The binder in this study covered a patch of guanylate kinase from teleost fish that runs from a glycine-rich loop and its adjoining helix, across several strands, to loops dotted with charged residues. That glycine-rich loop normally cradles the phosphates of ATP.

Target sequence: MRDHAEEKAMAGPRPVVMSGPSGAGKSTLLKKLLKEFEGVFGFSVSHTTRSPRPGEENGKDYHYVTREVMKAAIANGEFIENAEFSGNMYGTSKAAVQAVQAKNMICILDIDMQGVKNIKRTDLNPIYVSIQPPSMEILEKRLRDRKTESEESLQKRLHAAKVDMEISKEPGLFDVVIINDDLDVAYGKLKDAVLEEIQKVRDANKS

Starting minibinder, 69 residues: MVKKLSKEQREELIEKLLEALDGDPFMQNLLYSVAMEDDPEKLEEFMENIREEFPEMYELYKRYVAENQ

Here is the predicted structure of the unmutated complex.
Amino acid sequence: MRDHAEEKAMAGPRPVVMSGPSGAGKSTLLKKLLKEFEGVFGFSVSHTTRSPRPGEENGKDYHYVTREVMKAAIANGEFIENAEFSGNMYGTSKAAVQAVQAKNMICILDIDMQGVKNIKRTDLNPIYVSIQPPSMEILEKRLRDRKTESEESLQKRLHAAKVDMEISKEPGLFDVVIINDDLDVAYGKLKDAVLEEIQKVRDANKS
Amino acid sequence: MVKKLSKEQREELIEKLLEALDGDPFMQNLLYSVAMEDDPEKLEEFMENIREEFPEMYELYKRYVAENQ
């Protein structure tokens, strides 16, 4: 009895991985979720090789590390994803996700397909959610209605989205694939996918 | 400058920025973290940090702020 309770408390809530192509409505759904369940969700503190600016605090804004330290940590498998912008490296470490879990919060991870595959190799045991448009035709209409892109840019986005949609159908890759046609229906499905974890967090916070 | 935006205007700006970051989920994840704080100064710092990498987004941000003051 006691040992089972200690194991659950040490594990913390399962993170939620959100993936999906441009124009699928992922950000709108996530925003609704975060607003409905305040205090339940959190985001990991990223690492950066950028120098801290005035007012920034290590461990709060970023974990500030050298490029050498970060490269070594990547080689040791300590990061689930990383990227480089303007000569600086950025990354999400497994430990940073676990730090959110330790606060009894559900860590949200908005990541691409490579990140999904990387997390599969860890013992984090997240809930994997894919958000997809109903069809490429509807996606094209949504992207064109934004009126912000050249035709060339739009075709590149549509190609990438088609590839993403095909990969999302791979057996075992996602726990749930949500087709975002009607926003309220899609939101209901997202909420259902994570509701058990939400309830675990809420029950623990009442103590 | 950013302080002049209403909460609703800041939310609209965040949505536009997330759309511009479509296809870069790592940066979207960082913007979500900033957005949850709902702190205009933190949003401004975020935009200054990505100005060189995402100049079109930075211009969108500046235009939105200028047009809504």

Every structure was computed, and every gain, loss or tie in binding was a prediction rather than a measurement.

The first variant made four binder substitutions: Asp22Glu, Phe26Ile, Tyr32Leu and Glu45Arg. Asp22 had bonded to target Ser22, Gly23 and Arg146, and Phe26 had rested on target Phe85, Tyr90 and Gly91. Tyr32 lay against target Ser27, Leu30 and Phe43, and Glu45 near like-charged target Glu56. The variant came out behind the starting design in the prediction, with no reliable pose to explain why.

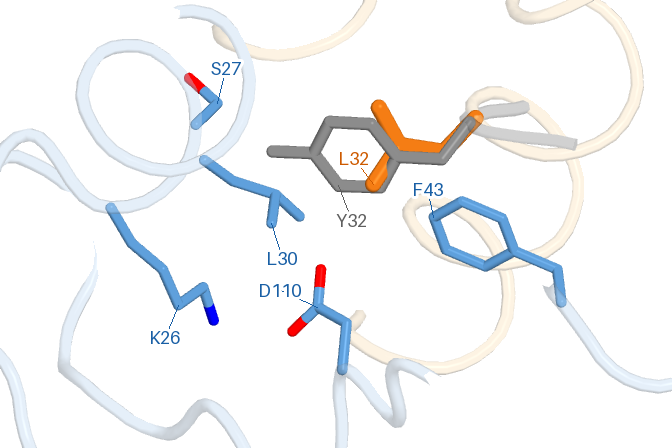
Tyr32Leu overlaid on the earlier pose near target Ser27, Leu30 and Phe43, with the old side chain gray, the new one orange and target residues blue. Throughout, dashed lines are the polar contacts of just the one model drawn; the discussion ignores those that don't recur across predictions.

Next, Asp22Glu was paired with Glu19Arg, replacing a glutamate that grazed target Arg146. This was predicted to be damaging. The pose was uncertain, so repulsion between the arginines was only a guess.

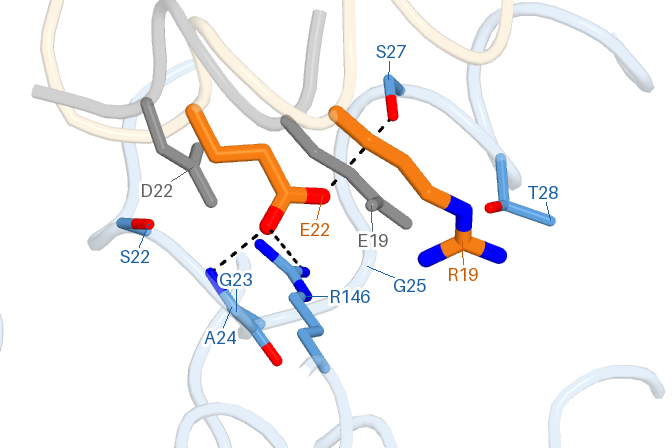
Asp22Glu and Glu19Arg near target Ser22, Gly23 and Arg146.

Glu15Gln and Asp22Asn neutralized the acids that paired with target Lys31 and Arg146, respectively. The prediction put this variant behind. Lost charge pairing may have contributed, but no dependable pose emerged.

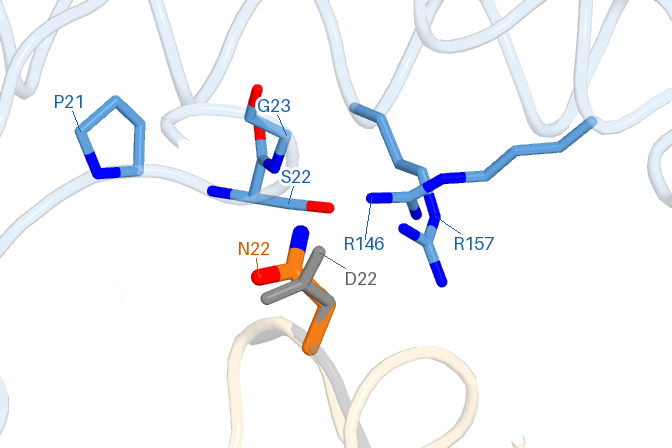
Asp22Asn overlaid on the earlier pose near target Ser22, Arg146 and Arg157.

Gln28Phe, Leu30Arg, Ala35Ser and Glu45Arg came together. Gln28 had brushed target Lys26 and Asp110, Leu30 had leaned on target Tyr62, Ala35 had no steady partner, and Glu45 sat near target Glu56. The combination came out ahead in the prediction and became the current lead. Phe28 settled against target Leu30, Phe43 and Asp110, while Arg30 formed salt bridges with target Glu56 and Asp61. Nonpolar burial and better charge matching plausibly both helped.

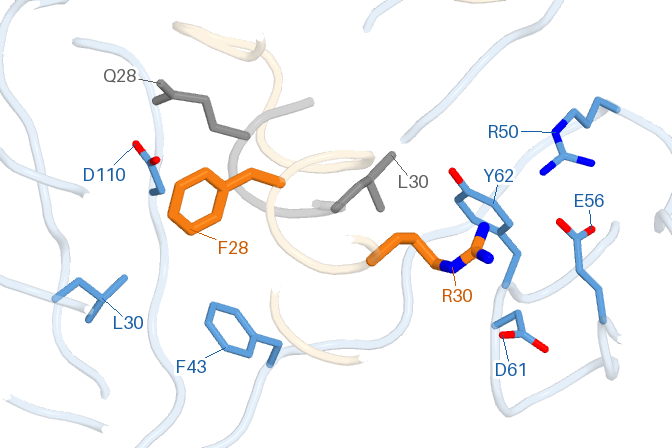
Leu30Arg and Gln28Phe with target Leu30, Phe43, Glu56 and Asp61.

On this background, Asp22Glu was tried with Asp24Asn in the same binder loop. Asp22 now touched target Ser22 and Arg157, and Asp24 touched target Phe85. The pair was predicted to be strongly advantageous and became the current lead. Glu22 hydrogen-bonded to the backbone of target Gly23, Lys26 and Ser27 and to the Ser27 side chain, while Asn24 only skimmed target Phe85. The longer acid probably reached backbone amides suited to an anion. Asp22Glu had also appeared in two losing variants, so its company evidently mattered.

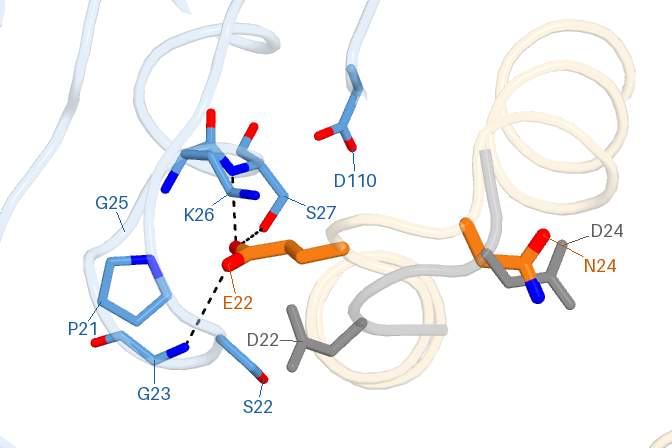
Asp22Glu and Asp24Asn with target Gly23, Lys26 and Ser27.

Glu22Leu and Asn24Phe put nonpolar side chains in place of that bonded glutamate and the asparagine skimming target Phe85. The variant fell behind in the prediction. Phe24 met target Phe85 and Tyr90, but Leu22 merely rested on target Ser22. The aromatic contact apparently could not repay the lost hydrogen bonds.

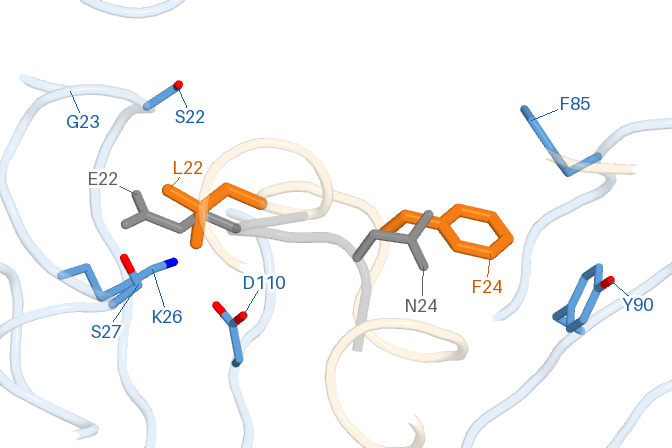
Glu22Leu and Asn24Phe with target Ser22, Phe85 and Tyr90.

Another variant combined Glu19Asp, Phe26Tyr, Asn49Lys and Glu53Asp. Glu19 had paired with target Arg146, and Phe26 had nestled among target Glu81, Phe85, Tyr90 and their neighbors. Asn49 bonded to target Arg53 and Pro54, and Glu53 to target Arg50, Arg53 and Ser86. The set was predicted to be damaging. Tyr26 gained a hydrogen bond to target Glu81, and Lys49 and Asp53 kept their polar links. The shorter Asp19 lost its salt bridge, one possible cause.

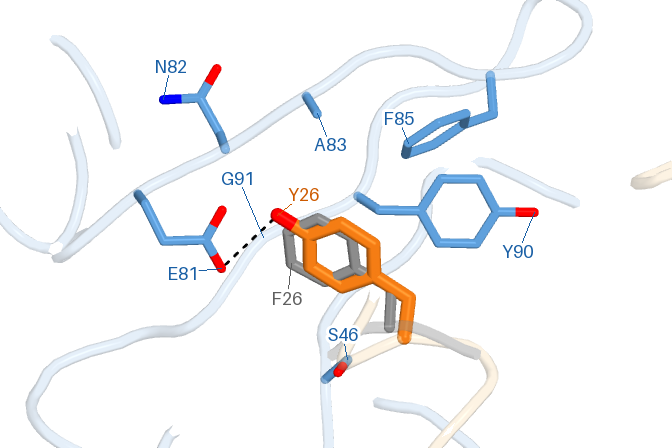
Phe26Tyr with target Glu81, Phe85 and Tyr90.

Phe26Lys, Phe28Asn and Asn29Trp altered the middle of the interface. Phe26 had occupied the pocket by target Tyr90, Phe28 had covered target Ser27, Leu30 and Phe43, and Asn29 had bonded to the backbone of target Ser44. The prediction placed this variant far behind. Lys26 paired with target Glu81, but Asn28 left the nonpolar patch and Trp29 lost the backbone bond. A salt bridge was probably poor compensation for two buried rings.

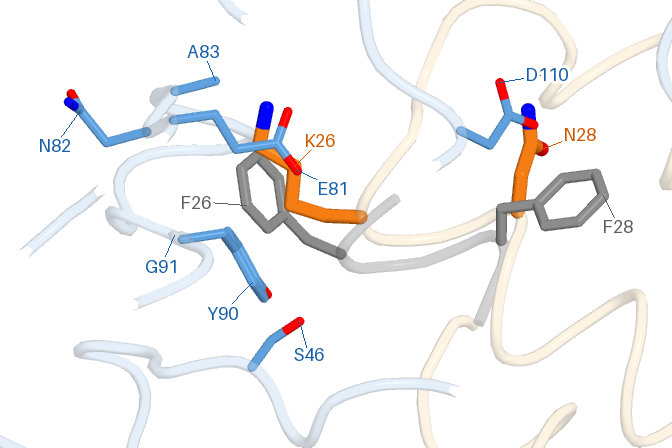
Phe26Lys and Phe28Asn with target Glu81, Tyr90 and Asp110.

Leu18His, Gly23Phe and Phe26Thr replaced a light touch on target Ser27, a backbone bond to target Asp110 and the ring beside target Tyr90. Severe damage was predicted. The binder shifted, Thr26 bonded to target Ser46 and Asp61, and Glu22 lost bonds to the glycine-rich loop. Added bulk at 23 or the vacated pocket could have driven the move.

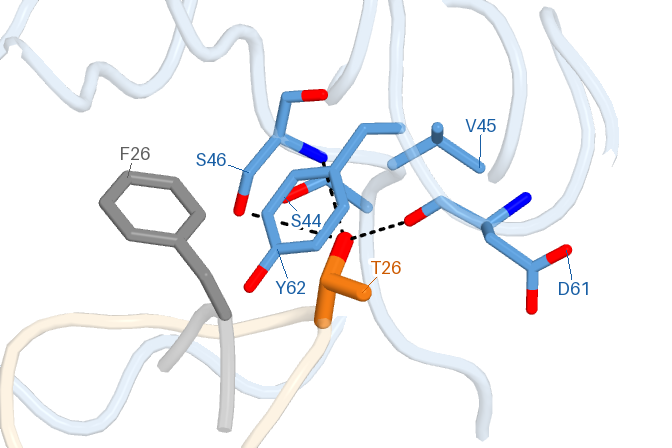
Phe26Thr near target Ser46, Asp61 and Tyr62, with the old binder overlaid on the new pose.

Phe26Tyr was then combined with Tyr32Phe and Glu53Ile. Phe26 had filled its pocket, Tyr32 had touched target Leu34 and Phe43, and Glu53 had paired with target Arg50 and Arg53. This came out behind in the prediction. Both new rings stayed well seated, but Ile53 touched only target Phe85, and binder Glu52 lost its bridge to target Arg53. Abandoning the arginines was a plausible cost.

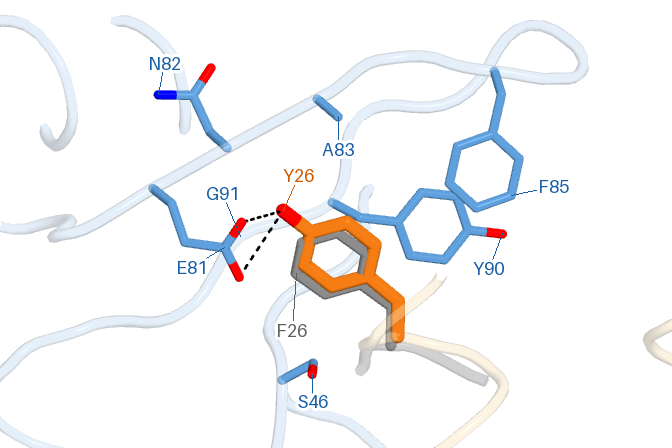
Phe26Tyr with target Glu81, Ala83 and Tyr90.

Phe26Arg, Asn29Thr and Tyr32Pro changed the ring by target Tyr90 and two helix residues touching target Phe43. They were predicted to be very damaging, and the binder could not be placed reliably. Proline may have disrupted the helix, or arginine may have fitted the pocket badly.

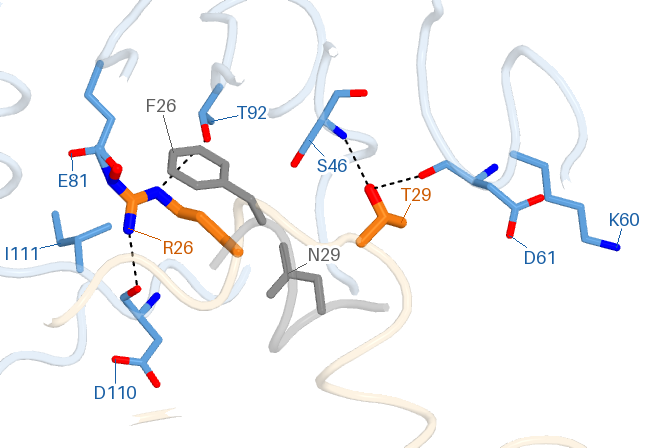
Phe26Arg and Asn29Thr near target Asp61, Glu81 and Asp110.

Met27Ile, Met36Gln and Glu53Asp followed. Met27 had lain on target Phe85 and Tyr90, Met36 had no steady contact, and Glu53 held target Arg50, Arg53 and Ser86. The trio came out ahead in the prediction and became the current lead. Asp53 kept its salt bridges and hydrogen-bonded to target Asn88 and Tyr90, while Ile27 drew away and binder Phe54 reached target Tyr90. This rearrangement may explain the gain. Asp53 had not made those hydrogen bonds in its earlier appearance, with Met27 still present.

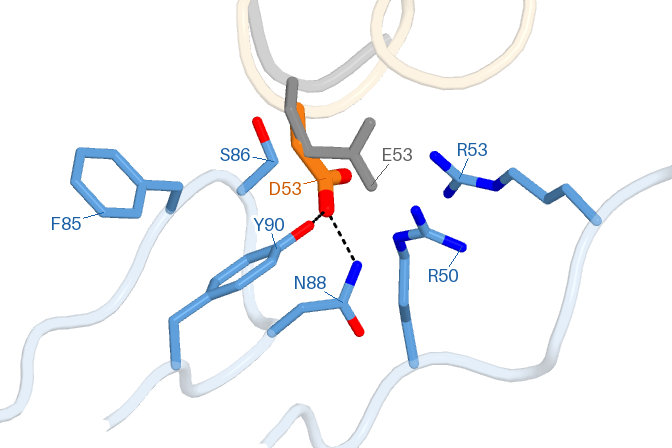
Glu53Asp with target Arg50, Arg53, Asn88 and Tyr90.

Glu22Leu, Arg30Ile and Arg63Gln removed charged residues that had bonded to the target's glycine-rich loop, Asp61 and Lys147 backbone, respectively. The prediction left this variant behind. Leu22 and Ile30 still touched their sites and Gln63 stayed close, but all had lost their polar bonds, suggesting that filling space was not enough.

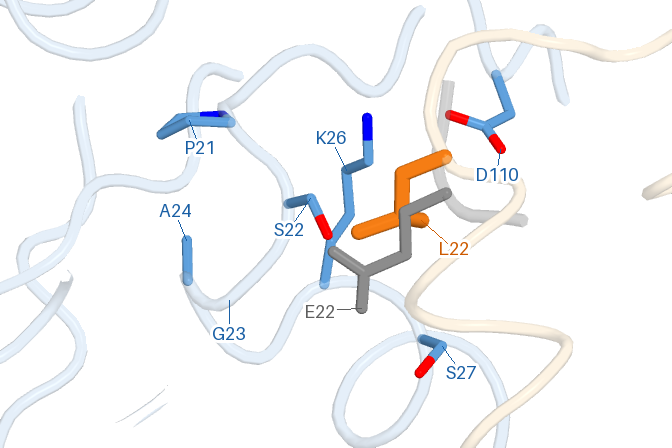
Glu22Leu with target Pro21, Ser22 and Lys26.

Phe28Tyr, Phe54Leu and Leu60Phe exchanged bulky side chains. Phe28 had covered target Ser27, Leu30 and Phe43, Phe54 had met target Phe85 and Tyr90, and Leu60 had touched target Thr148. The set was predicted to be tolerated, roughly level with the current lead, which was retained. Tyr28 added a hydrogen bond to target Ser27, while Leu54 lost target Tyr90. Small gains and losses may have canceled.

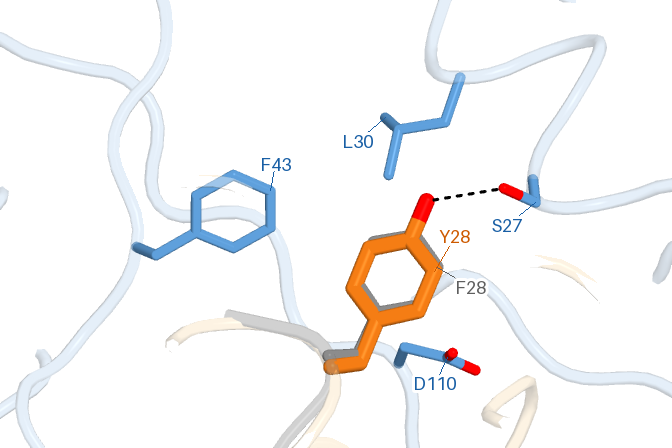
Phe28Tyr with target Ser27, Leu30 and Phe43.

Phe26Ile and Tyr32Leu replaced the ring in the target's Tyr90 pocket and the ring against target Leu34 and Phe43. The pair was predicted to be damaging. Leu32 kept its partners and added target Leu30, but Ile26 touched only target Tyr90 and Gly91, and Glu22 lost its bonds to target Ser27. An underfilled pocket seemed the likelier cause.

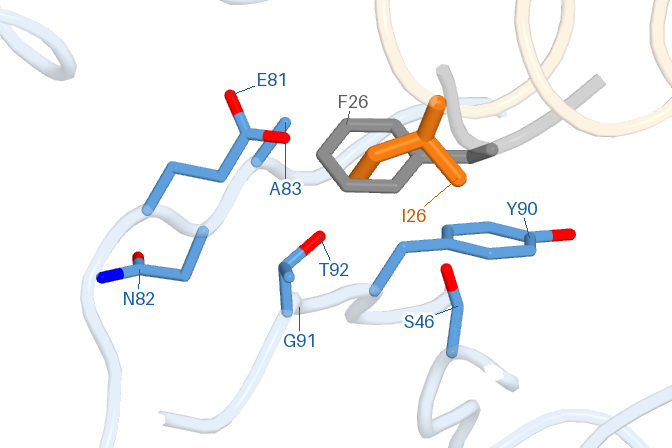
Phe26Ile with target Glu81, Tyr90 and Gly91.

Glu19Arg, Glu22Ser, Arg30Glu and Glu52Gln reversed or removed charges facing the target's Arg146, glycine-rich loop, Asp61 and Arg53, respectively. The variant came out far behind in the prediction. Arg19 now sat beside target Arg146 and Glu30 beside target Glu56 and Asp61, while Ser22 lacked the glutamate's backbone bonds. Repulsion probably compounded the lost anchoring.

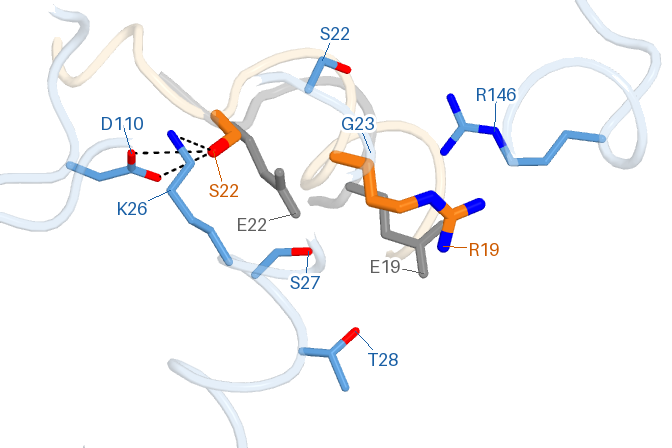
Glu22Ser and Glu19Arg with target Lys26, Asp110 and Arg146.

Leu18Ile, Gly23Ala, Phe28Glu and Asn29Met changed residues contacting target Lys31, Asp110, the Leu30 and Phe43 patch, and Ser44, respectively. A large loss was predicted. The pose shifted, Glu28 ended up near like-charged target Asp110, and Glu22 turned toward target Arg146 and Arg157. Trading a buried ring for an acid was a likely contributor, though both backbone bonds at 23 and 29 also vanished.

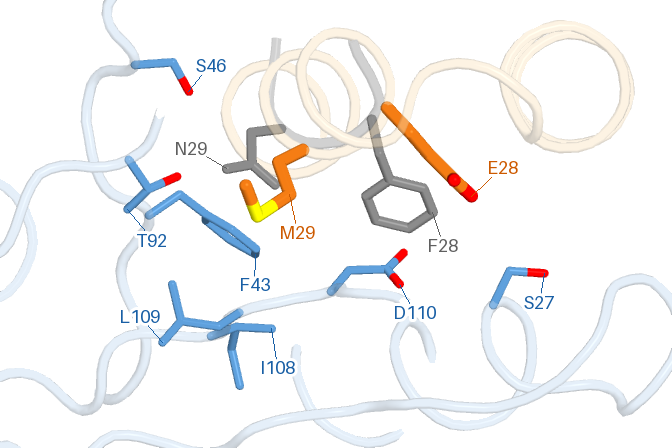
Asn29Met and Phe28Glu with target Ser27, Phe43 and Asp110.

The best design overall was the one made by Met27Ile, Met36Gln and Glu53Asp. It also carried Asp22Glu, Asp24Asn, Gln28Phe, Leu30Arg, Ala35Ser and Glu45Arg, and came out far ahead of the start in the prediction, with a confidently modeled interface.

Final sequence: MVKKLSKEQREELIEKLLEALEGNPFIFNRLYSVSQEDDPEKLERFMENIREDFPEMYELYKRYVAENQ

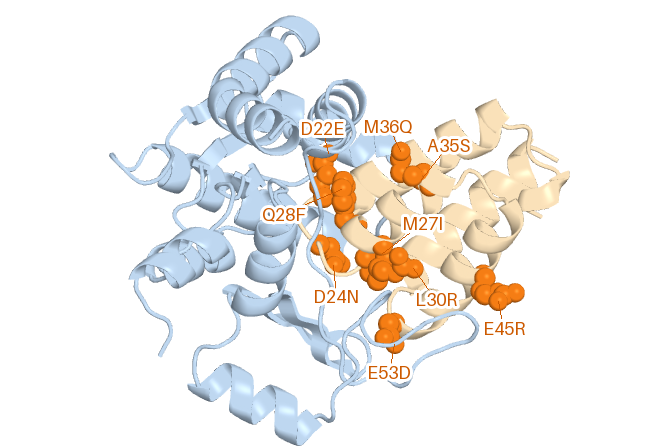
The final complex, with the target pale blue, the binder pale orange and side chains that differ from the start as orange spheres.

No substitution was tested alone, but the predictions favored a consistent pattern. At binder position 22, they favored a glutamate reaching the backbone of target Gly23, Lys26 and Ser27. They favored phenylalanine at 26, against target Phe85 and Tyr90, and an aromatic ring at 28, over target Leu30 and Phe43. Around these, the preferred designs matched charges, with binder Arg30 facing target Asp61 and binder acids at 52 and 53 facing the target's Arg50 and Arg53 cluster. Binder Gly23 and Asn29 supplied hydrogen bonds that were lost in designs predicted to fare badly. The predictions argued against nonpolar residues at 22, small or charged residues at 26 and 28, proline at 32, and like charges beside target Asp61, Asp110 or Arg146.